Designing a nanobody against a Turicimonas RelE/StbE toxin

The target is a type II toxin-antitoxin system mRNA interferase toxin of the RelE/StbE family, from Turicimonas: MLNLEITNSFKKDLKTCRRRNLDIQKLDYVFQKLLQEEDVSLFKDHALIGNWINHRELHIQSDWLLIYIKTSESIIAVRTGSHADLFETQHH

We start from this nanobody, numbered sequentially rather than by an antibody scheme: QVQLQESGGGLVQAGGSLRLSCTTSGRTDSVEALSWFRQAPGEEREFVGAIILEIGFRYYADSVKGRFTISRDNAKNTFYLQMNSLKTEDTAVYYCAAGTEMVIRVRASLYDYWGQGTQVTVSS

Predicted complex (target, then binder):
Amino acid sequence: MLNLEITNSFKKDLKTCRRRNLDIQKLDYVFQKLLQEEDVSLFKDHALIGNWINHRELHIQSDWLLIYIKTSESIIAVRTGSHADLFETQHH
Amino acid sequence: QVQLQESGGGLVQAGGSLRLSCTTSGRTDSVEALSWFRQAPGEEREFVGAIILEIGFRYYADSVKGRFTISRDNAKNTFYLQMNSLKTEDTAVYYCAAGTEMVIRVRASLYDYWGQGTQVTVSS
Repeated sequence: MLNLEITNSFKKDLKTCRRRNLDIQKLDYVFQKLLQEEDVSLFKDHALIGNWINHRELHIQSDWLLIYIKTSESIIAVRTGSHADLFETQHH
Repeated sequence: QVQLQESGGGLVQAGGSLRLSCTTSGRTDSVEALSWFRQAPGEEREFVGAIILEIGFRYYADSVKGRFTISRDNAKNTFYLQMNSLKTEDTAVYYCAAGTEMVIRVRASLYDYWGQGTQVTVSS
């Protein structure tokens, strides 16, 4: 079992997810898989590059992403939301 | 600077249910996570489950998943461990532990604030 750490940016993102009525139980399921080090390849889990080096991304569902860091001891939840929310900050 | 007190332990038959309470006091606004641990005789404290308060995420050890549920009473600074379908292997002293960060730590050595423990005994 891994530790779980929640960032302040993730907390803010989660409030947006709740306002959009996203099913938080799906996120909880993904966290449980990650903390138990179970296979998450069905969520299209992959490493990120560039400014997101050492981060991973997976898809909780269509257009709902989780960005996280995995260490030997911990899962760090960094961001969650739509692709637009997470990657399009330079447009606004 | 956070004080914790467990209650609700006792003797129960296998297959039965029991609800433990953990009441927090002191600087309770600094508590971000609450965890339950247990210790059987001659064993180390083992992780049972936890909640991160701000986001409501609950996480359970495999040995209790589906049988135990963590909940809270916001008005009373009280957290509950509902234990269903109890087994003799669940016999232990149960402790609550508090953290001031939004982190679930699965090792007991990483917690600073502990309750005194409450005994749960499951008879066959």

All the structures and outcomes here come from computation, and none has been measured in the laboratory.

Our first step is L110Q, in the nanobody's CDR3, and it is predicted to be beneficial. The leucine has no lasting contact with the target, while the glutamine just brushes target N3. A polar amide may suit this edge of the interface better than a hydrocarbon, though so light a touch is a thin explanation. Q110 joins the running best.

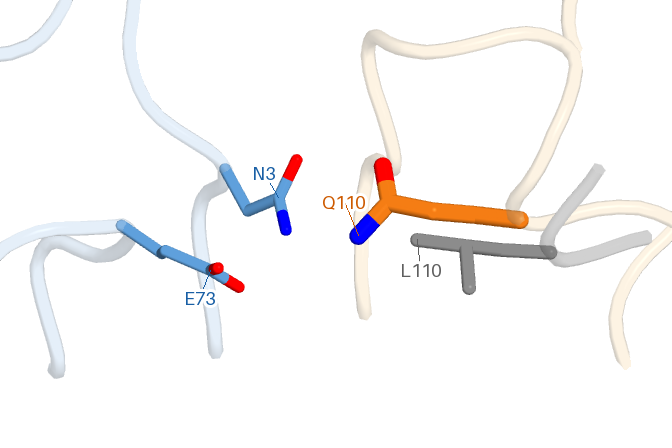
L110Q beside target N3 and E73, with the old side chain in gray, the new one in orange and target residues in blue. These views use one predicted model apiece and draw its polar contacts as dashes; a bond that most other predictions lack is treated as absent in the text.

Next comes E101R, also in CDR3, with a neutral predicted effect. The glutamate makes no consistent contact, and the arginine forms a salt bridge with target E5. That looks attractive, but charged groups give up some water in order to pair, and that cost may cancel the reward. We keep E101.

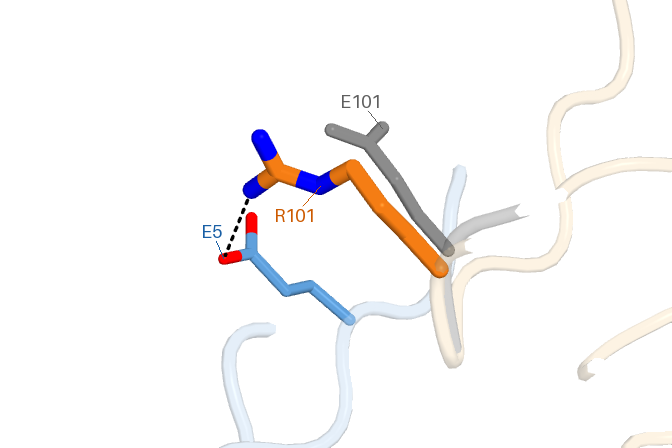
E101R, shown with target E5.

Now we combine I55R and Y59L in CDR2 with R105H in CDR3, and the predicted loss is large. In the running best, binder I55 rests against target I6 and L14, with a backbone hydrogen bond to R18. Binder Y59 lies across target M1, Q32, L35 and Q36, and binder R105 grazes target N3. The variant cannot be placed reliably, so we have no new contacts to inspect. A charge in a hydrophobic spot and the removal of a broad ring are both plausible causes. None of the three is kept.

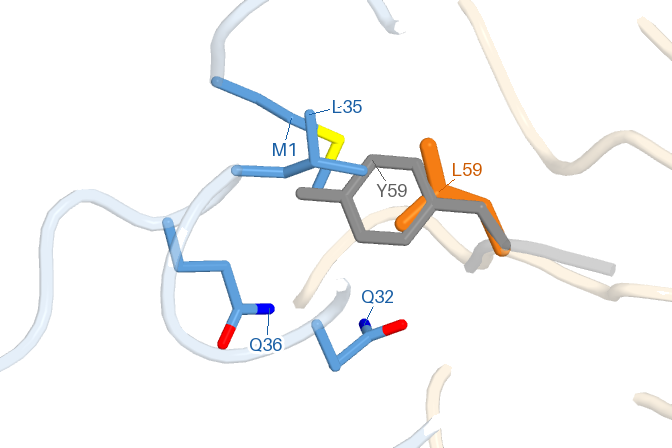
Y59L among target M1, Q32, L35 and Q36.

The CDR3 substitutions M102N, I104T and V106K together are predicted to destabilize the complex severely. Binder residues 102 and 104 pair, backbone to backbone, with I6 and L4 on a target strand. Those hydrogen bonds survive, and the threonine even adds one to the L4 backbone. But the asparagine gives up methionine's packing against target K11. The lysine only skims target M1, whereas valine sits against it and makes a backbone hydrogen bond to target N3.

Elsewhere, binder E32 gains a salt bridge to target K11, while binder Y59 and D62 let go of target Q36. Backbone pairing alone seems insufficient, although we cannot single out one substitution. The running best stands.

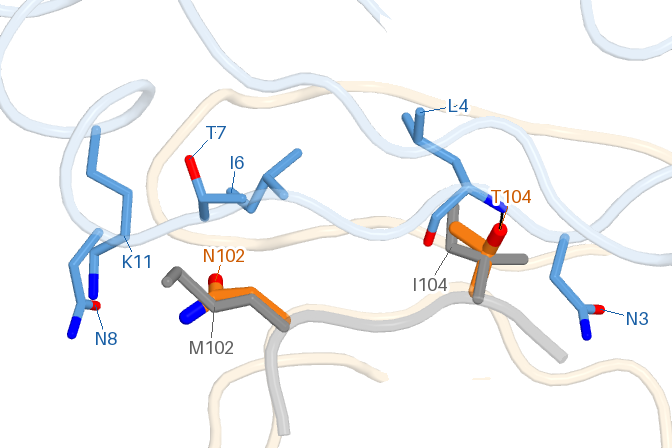
M102N and I104T with target N3, L4, I6, T7, N8 and K11.

Back in CDR2 we try I55V alone, and the modelled interaction gets much weaker. Valine is just one carbon smaller. It retains the contact with target L14 and the backbone hydrogen bond to R18, but no longer reaches I6. Binder F57 shifts from target L4 and L35 toward I6, F10 and L14, and binder Y59 comes away from target Q36. It appears that the ring moves to fill the gap, unsettling the packing around it. Isoleucine stays.

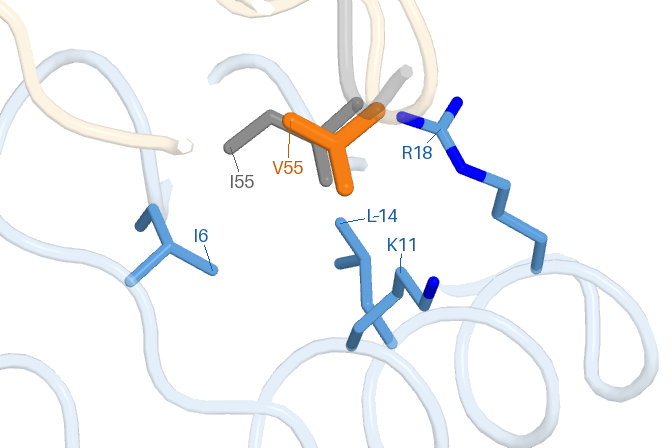
I55V with target I6, K11, L14 and R18.

The next step makes I52L, I55F and Y59F, all in CDR2, and is expected to hurt. Binder residue 52 trades its packing on target L4 for a faint touch on I6. Phenylalanine at 55 lies against target K11 and L14, without the I6 contact or the bond to R18. The ring at 59, now lacking its hydroxyl, leaves target M1, Q32 and Q36 for L4 and F31, while keeping L35. Binder F57 again slips off target L4 and L35. These conservative swaps suggest that shape matters here as well as hydrophobicity, and we leave them behind.

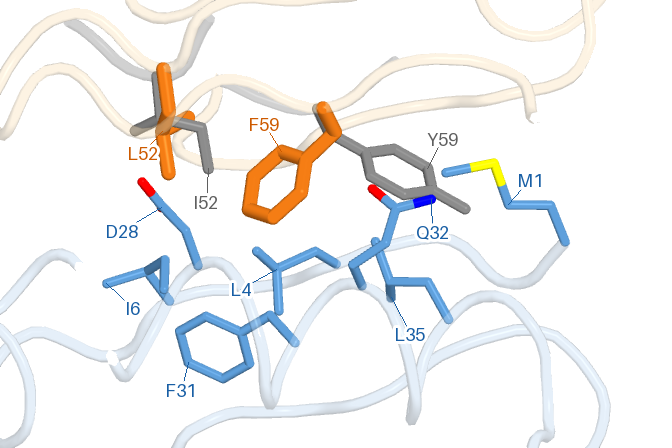
Y59F and I52L with target M1, L4, I6, D28, F31, Q32 and L35.

With M102N, R105G and S109E in CDR3, the prediction is strongly deleterious. The asparagine keeps the backbone pairing with target I6 and hydrogen bonds to N8 and K11, but loses methionine's packing on I6. Glycine removes the light contact with target N3, and residue 109 has no regular partner in either form. Binder E32 again pairs with target K11, while binder I104 stops packing on target L4 and binder Y59 on target Q36. Both designs containing M102N fare badly, which casts suspicion on it without isolating it. Nothing is carried forward.

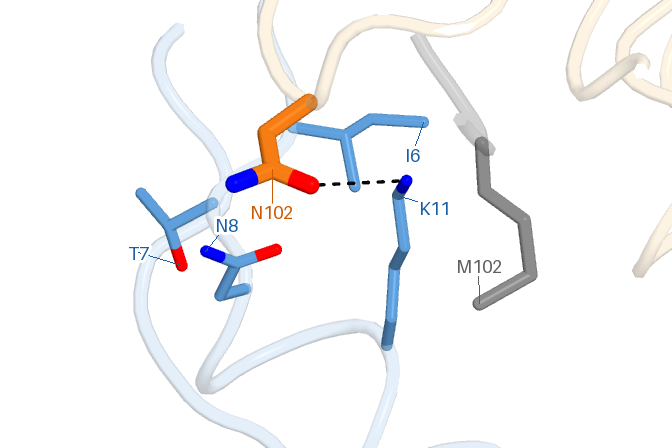
M102N with target I6, T7, N8 and K11, the old binder superimposed on the new pose.

We turn to three lysines, E32K in CDR1 with R105K and V106K in CDR3, and get a predicted gain. Binder K105 settles against target N3, which the arginine only grazed. Binder K106 preserves valine's contacts with target M1 and N3 and adds a hydrogen bond to the M1 backbone. Lysine can serve both purposes because it carries an amine on a long hydrocarbon stem. Binder M102 also picks up target N8, while residue 32 has no persistent contact before or after.

Notice that V106K sat much more loosely when it came with M102N and I104T, so its fit seems to depend on the rest of the loop. All three lysines enter the running best.

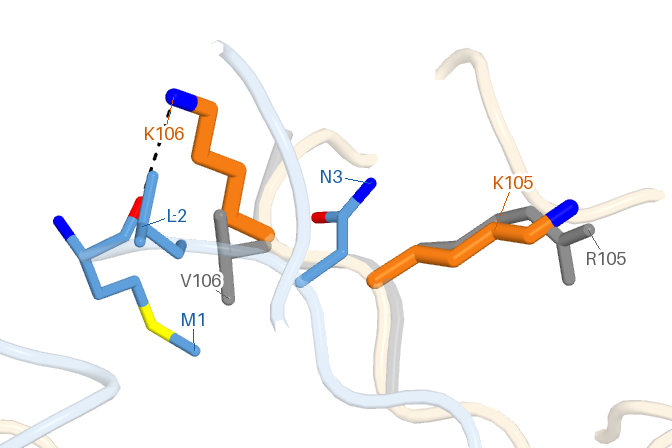
V106K and R105K beside target M1, L2 and N3.

From there, M102R, K105R and D112V, all in CDR3, are predicted to be deleterious. Arginine at 102 maintains the backbone pairing, still lies against target I6 and K11, and hydrogen bonds to N8. However, it brings a positive charge close to that of target K11. Residue 105 stays against target N3, and residue 112 does not engage the target either way. Repulsion is a reasonable guess at the cause, and we set the variant aside.

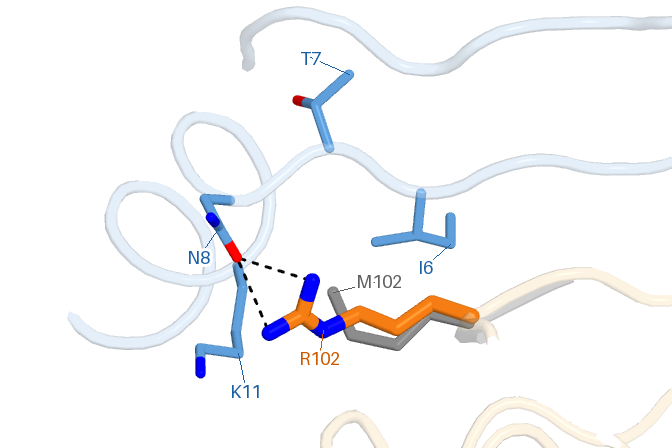
M102R with target I6, T7, N8 and K11.

Taken by itself, K105R is predicted to be neutral. The contact with target N3 becomes lighter, apparently at little cost. This suggests that the three-lysine gain owes more to E32K, V106K or both, and the preceding loss more to M102R or D112V. The running best retains K105.

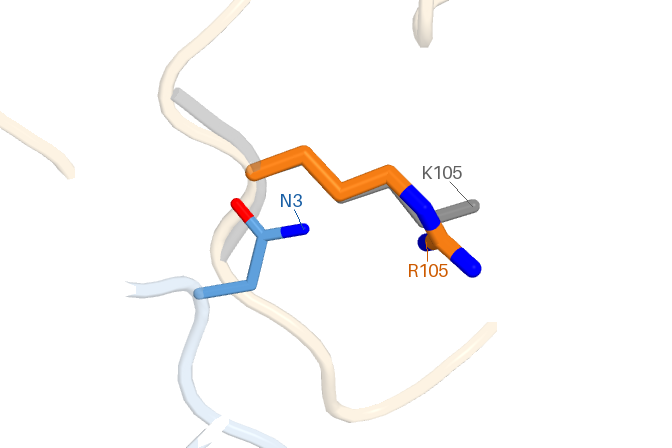
K105R next to target N3.

In CDR2, Y59D makes the modelled interaction weaker. Tyrosine spans target M1 and the helix residues Q32, L35 and Q36, whereas aspartate scarcely reaches Q32 and L35. A short, charged group is probably a poor cover for this partly hydrophobic surface. CDR3 changes too, with binder I104 and K105 losing their packing on target L4 and N3. We hold on to the tyrosine.

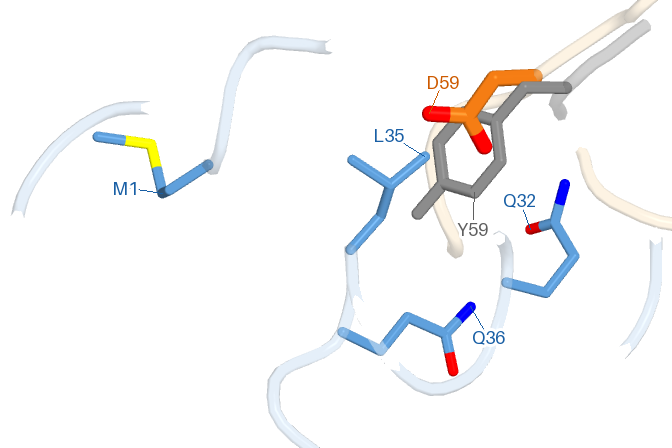
Y59D with target M1, Q32, L35 and Q36.

Combining Y59R in CDR2 with V103I and I104D in CDR3 is expected to hurt a great deal. Beforehand, the tyrosine covers its helix patch, binder V103 leans on target E5, and binder I104 both pairs with and packs against target L4. Afterward there is no trustworthy model of the complex. Putting charges at two packing positions could account for that, but we cannot apportion the effect, and all three are dropped.

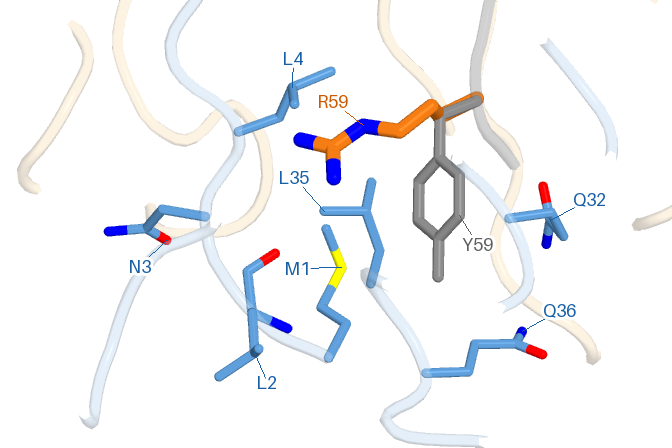
Y59R with target M1, L4, Q32, L35, Q36 and neighbors, the variant superimposed on the earlier design's pose.

E54V, in CDR2, brings a predicted loss. In the running best, the glutamate lies along target K11 and forms a salt bridge with it. Valine keeps the packing but cannot pair with the charge. Since this substitution comes alone, the salt bridge is likely to be worth having, and E54 remains.

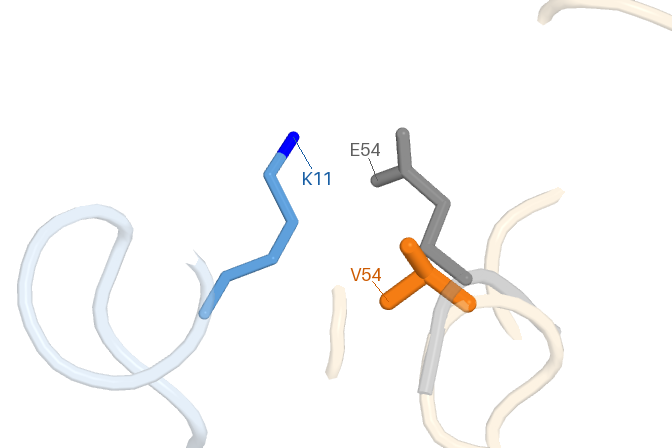
E54V beside target K11.

G99D, near the start of CDR3, is predicted to stabilize the complex. Neither glycine nor aspartate makes sustained contact with the target, so the contacts do not explain this result. Replacing a flexible glycine might steady the loop, but that is conjecture. D99 goes into the running best.

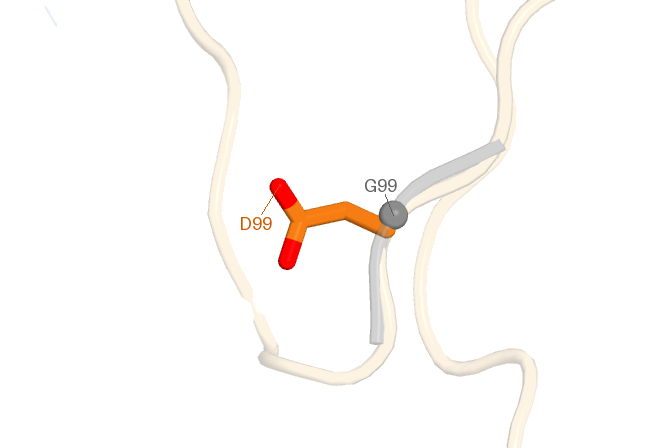
G99D, with no target residue near enough to be drawn.

At CDR2 position 59, Y59N is predicted to destabilize the complex. Asparagine offers a hydrogen bond to target Q32, and binder F57 also comes against that residue. Gone are the tyrosine's hydrogen bond to target Q36 and its packing across M1, Q32, L35 and Q36. A small polar group seems unable to replace that coverage even when uncharged, so we keep Y59.

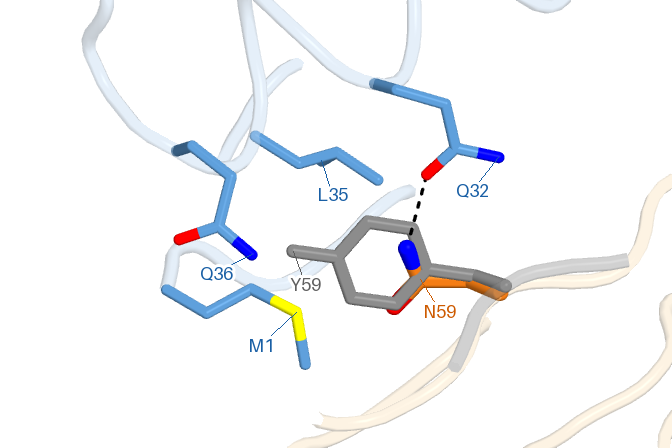
Y59N with target M1, Q32, L35 and Q36.

Returning to CDR3, Q110I is expected to hurt. Glutamine's glancing contact with target N3 disappears, and isoleucine finds nothing in its place. Both leucine and isoleucine have now compared unfavorably with glutamine, which hints at a preference for polarity here. Q110 stays.

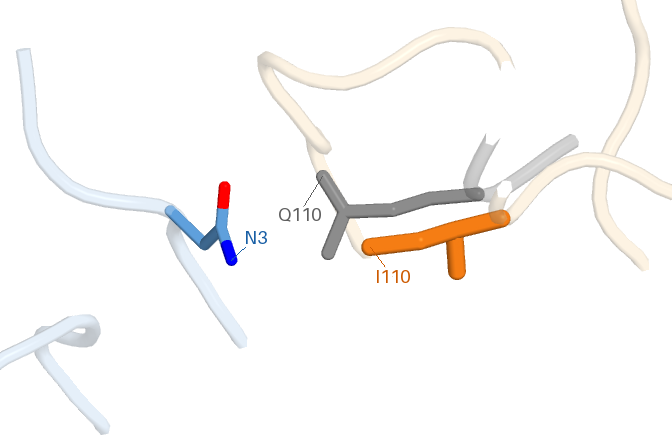
Q110I near target N3.

The best design overall carries E32K, G99D, R105K, V106K and L110Q. It shows a large predicted gain over the start, and its interface is modelled with confidence.

Here is its sequence: QVQLQESGGGLVQAGGSLRLSCTTSGRTDSVKALSWFRQAPGEEREFVGAIILEIGFRYYADSVKGRFTISRDNAKNTFYLQMNSLKTEDTAVYYCAADTEMVIKKRASQYDYWGQGTQVTVSS

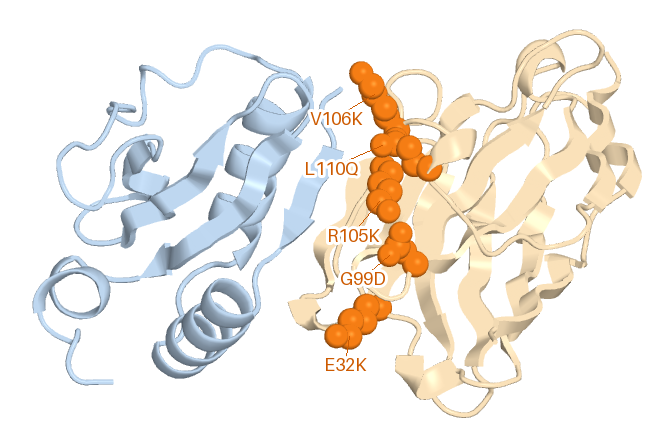
The whole final complex, with the target in pale blue, the binder in pale orange and side chains that differ from the start as orange spheres.

So what does this target want from a binder? In CDR2, the predictions favor closely fitted hydrophobic side chains, with binder I52, I55 and F57 covering target L4, I6, L14, F31 and L35. Even valine is a poor substitute at 55. They favor tyrosine at 59, broad enough to cover the helix and able to hydrogen bond to target Q36, and glutamate at 54 to meet target K11.

In CDR3, they favor backbone pairing with target I6 and L4, supported by nonpolar side chains at binder 102 and 104. Toward the edge, the preferred design is more polar, with lysine or arginine at 105, lysine at 106 against target M1, binder R107 paired with target E73, and glutamine at 110. Aspartate at 99 is favored without an evident contact.

The predictions argue against shrinking binder residues 55 or 59 and against removing the charge at 54. More tentatively, because those substitutions came in groups, they discourage polar or charged residues at 55, 102 and 104. A new hydrogen bond or salt bridge is not enough to expect a gain, especially when packing is lost along the way.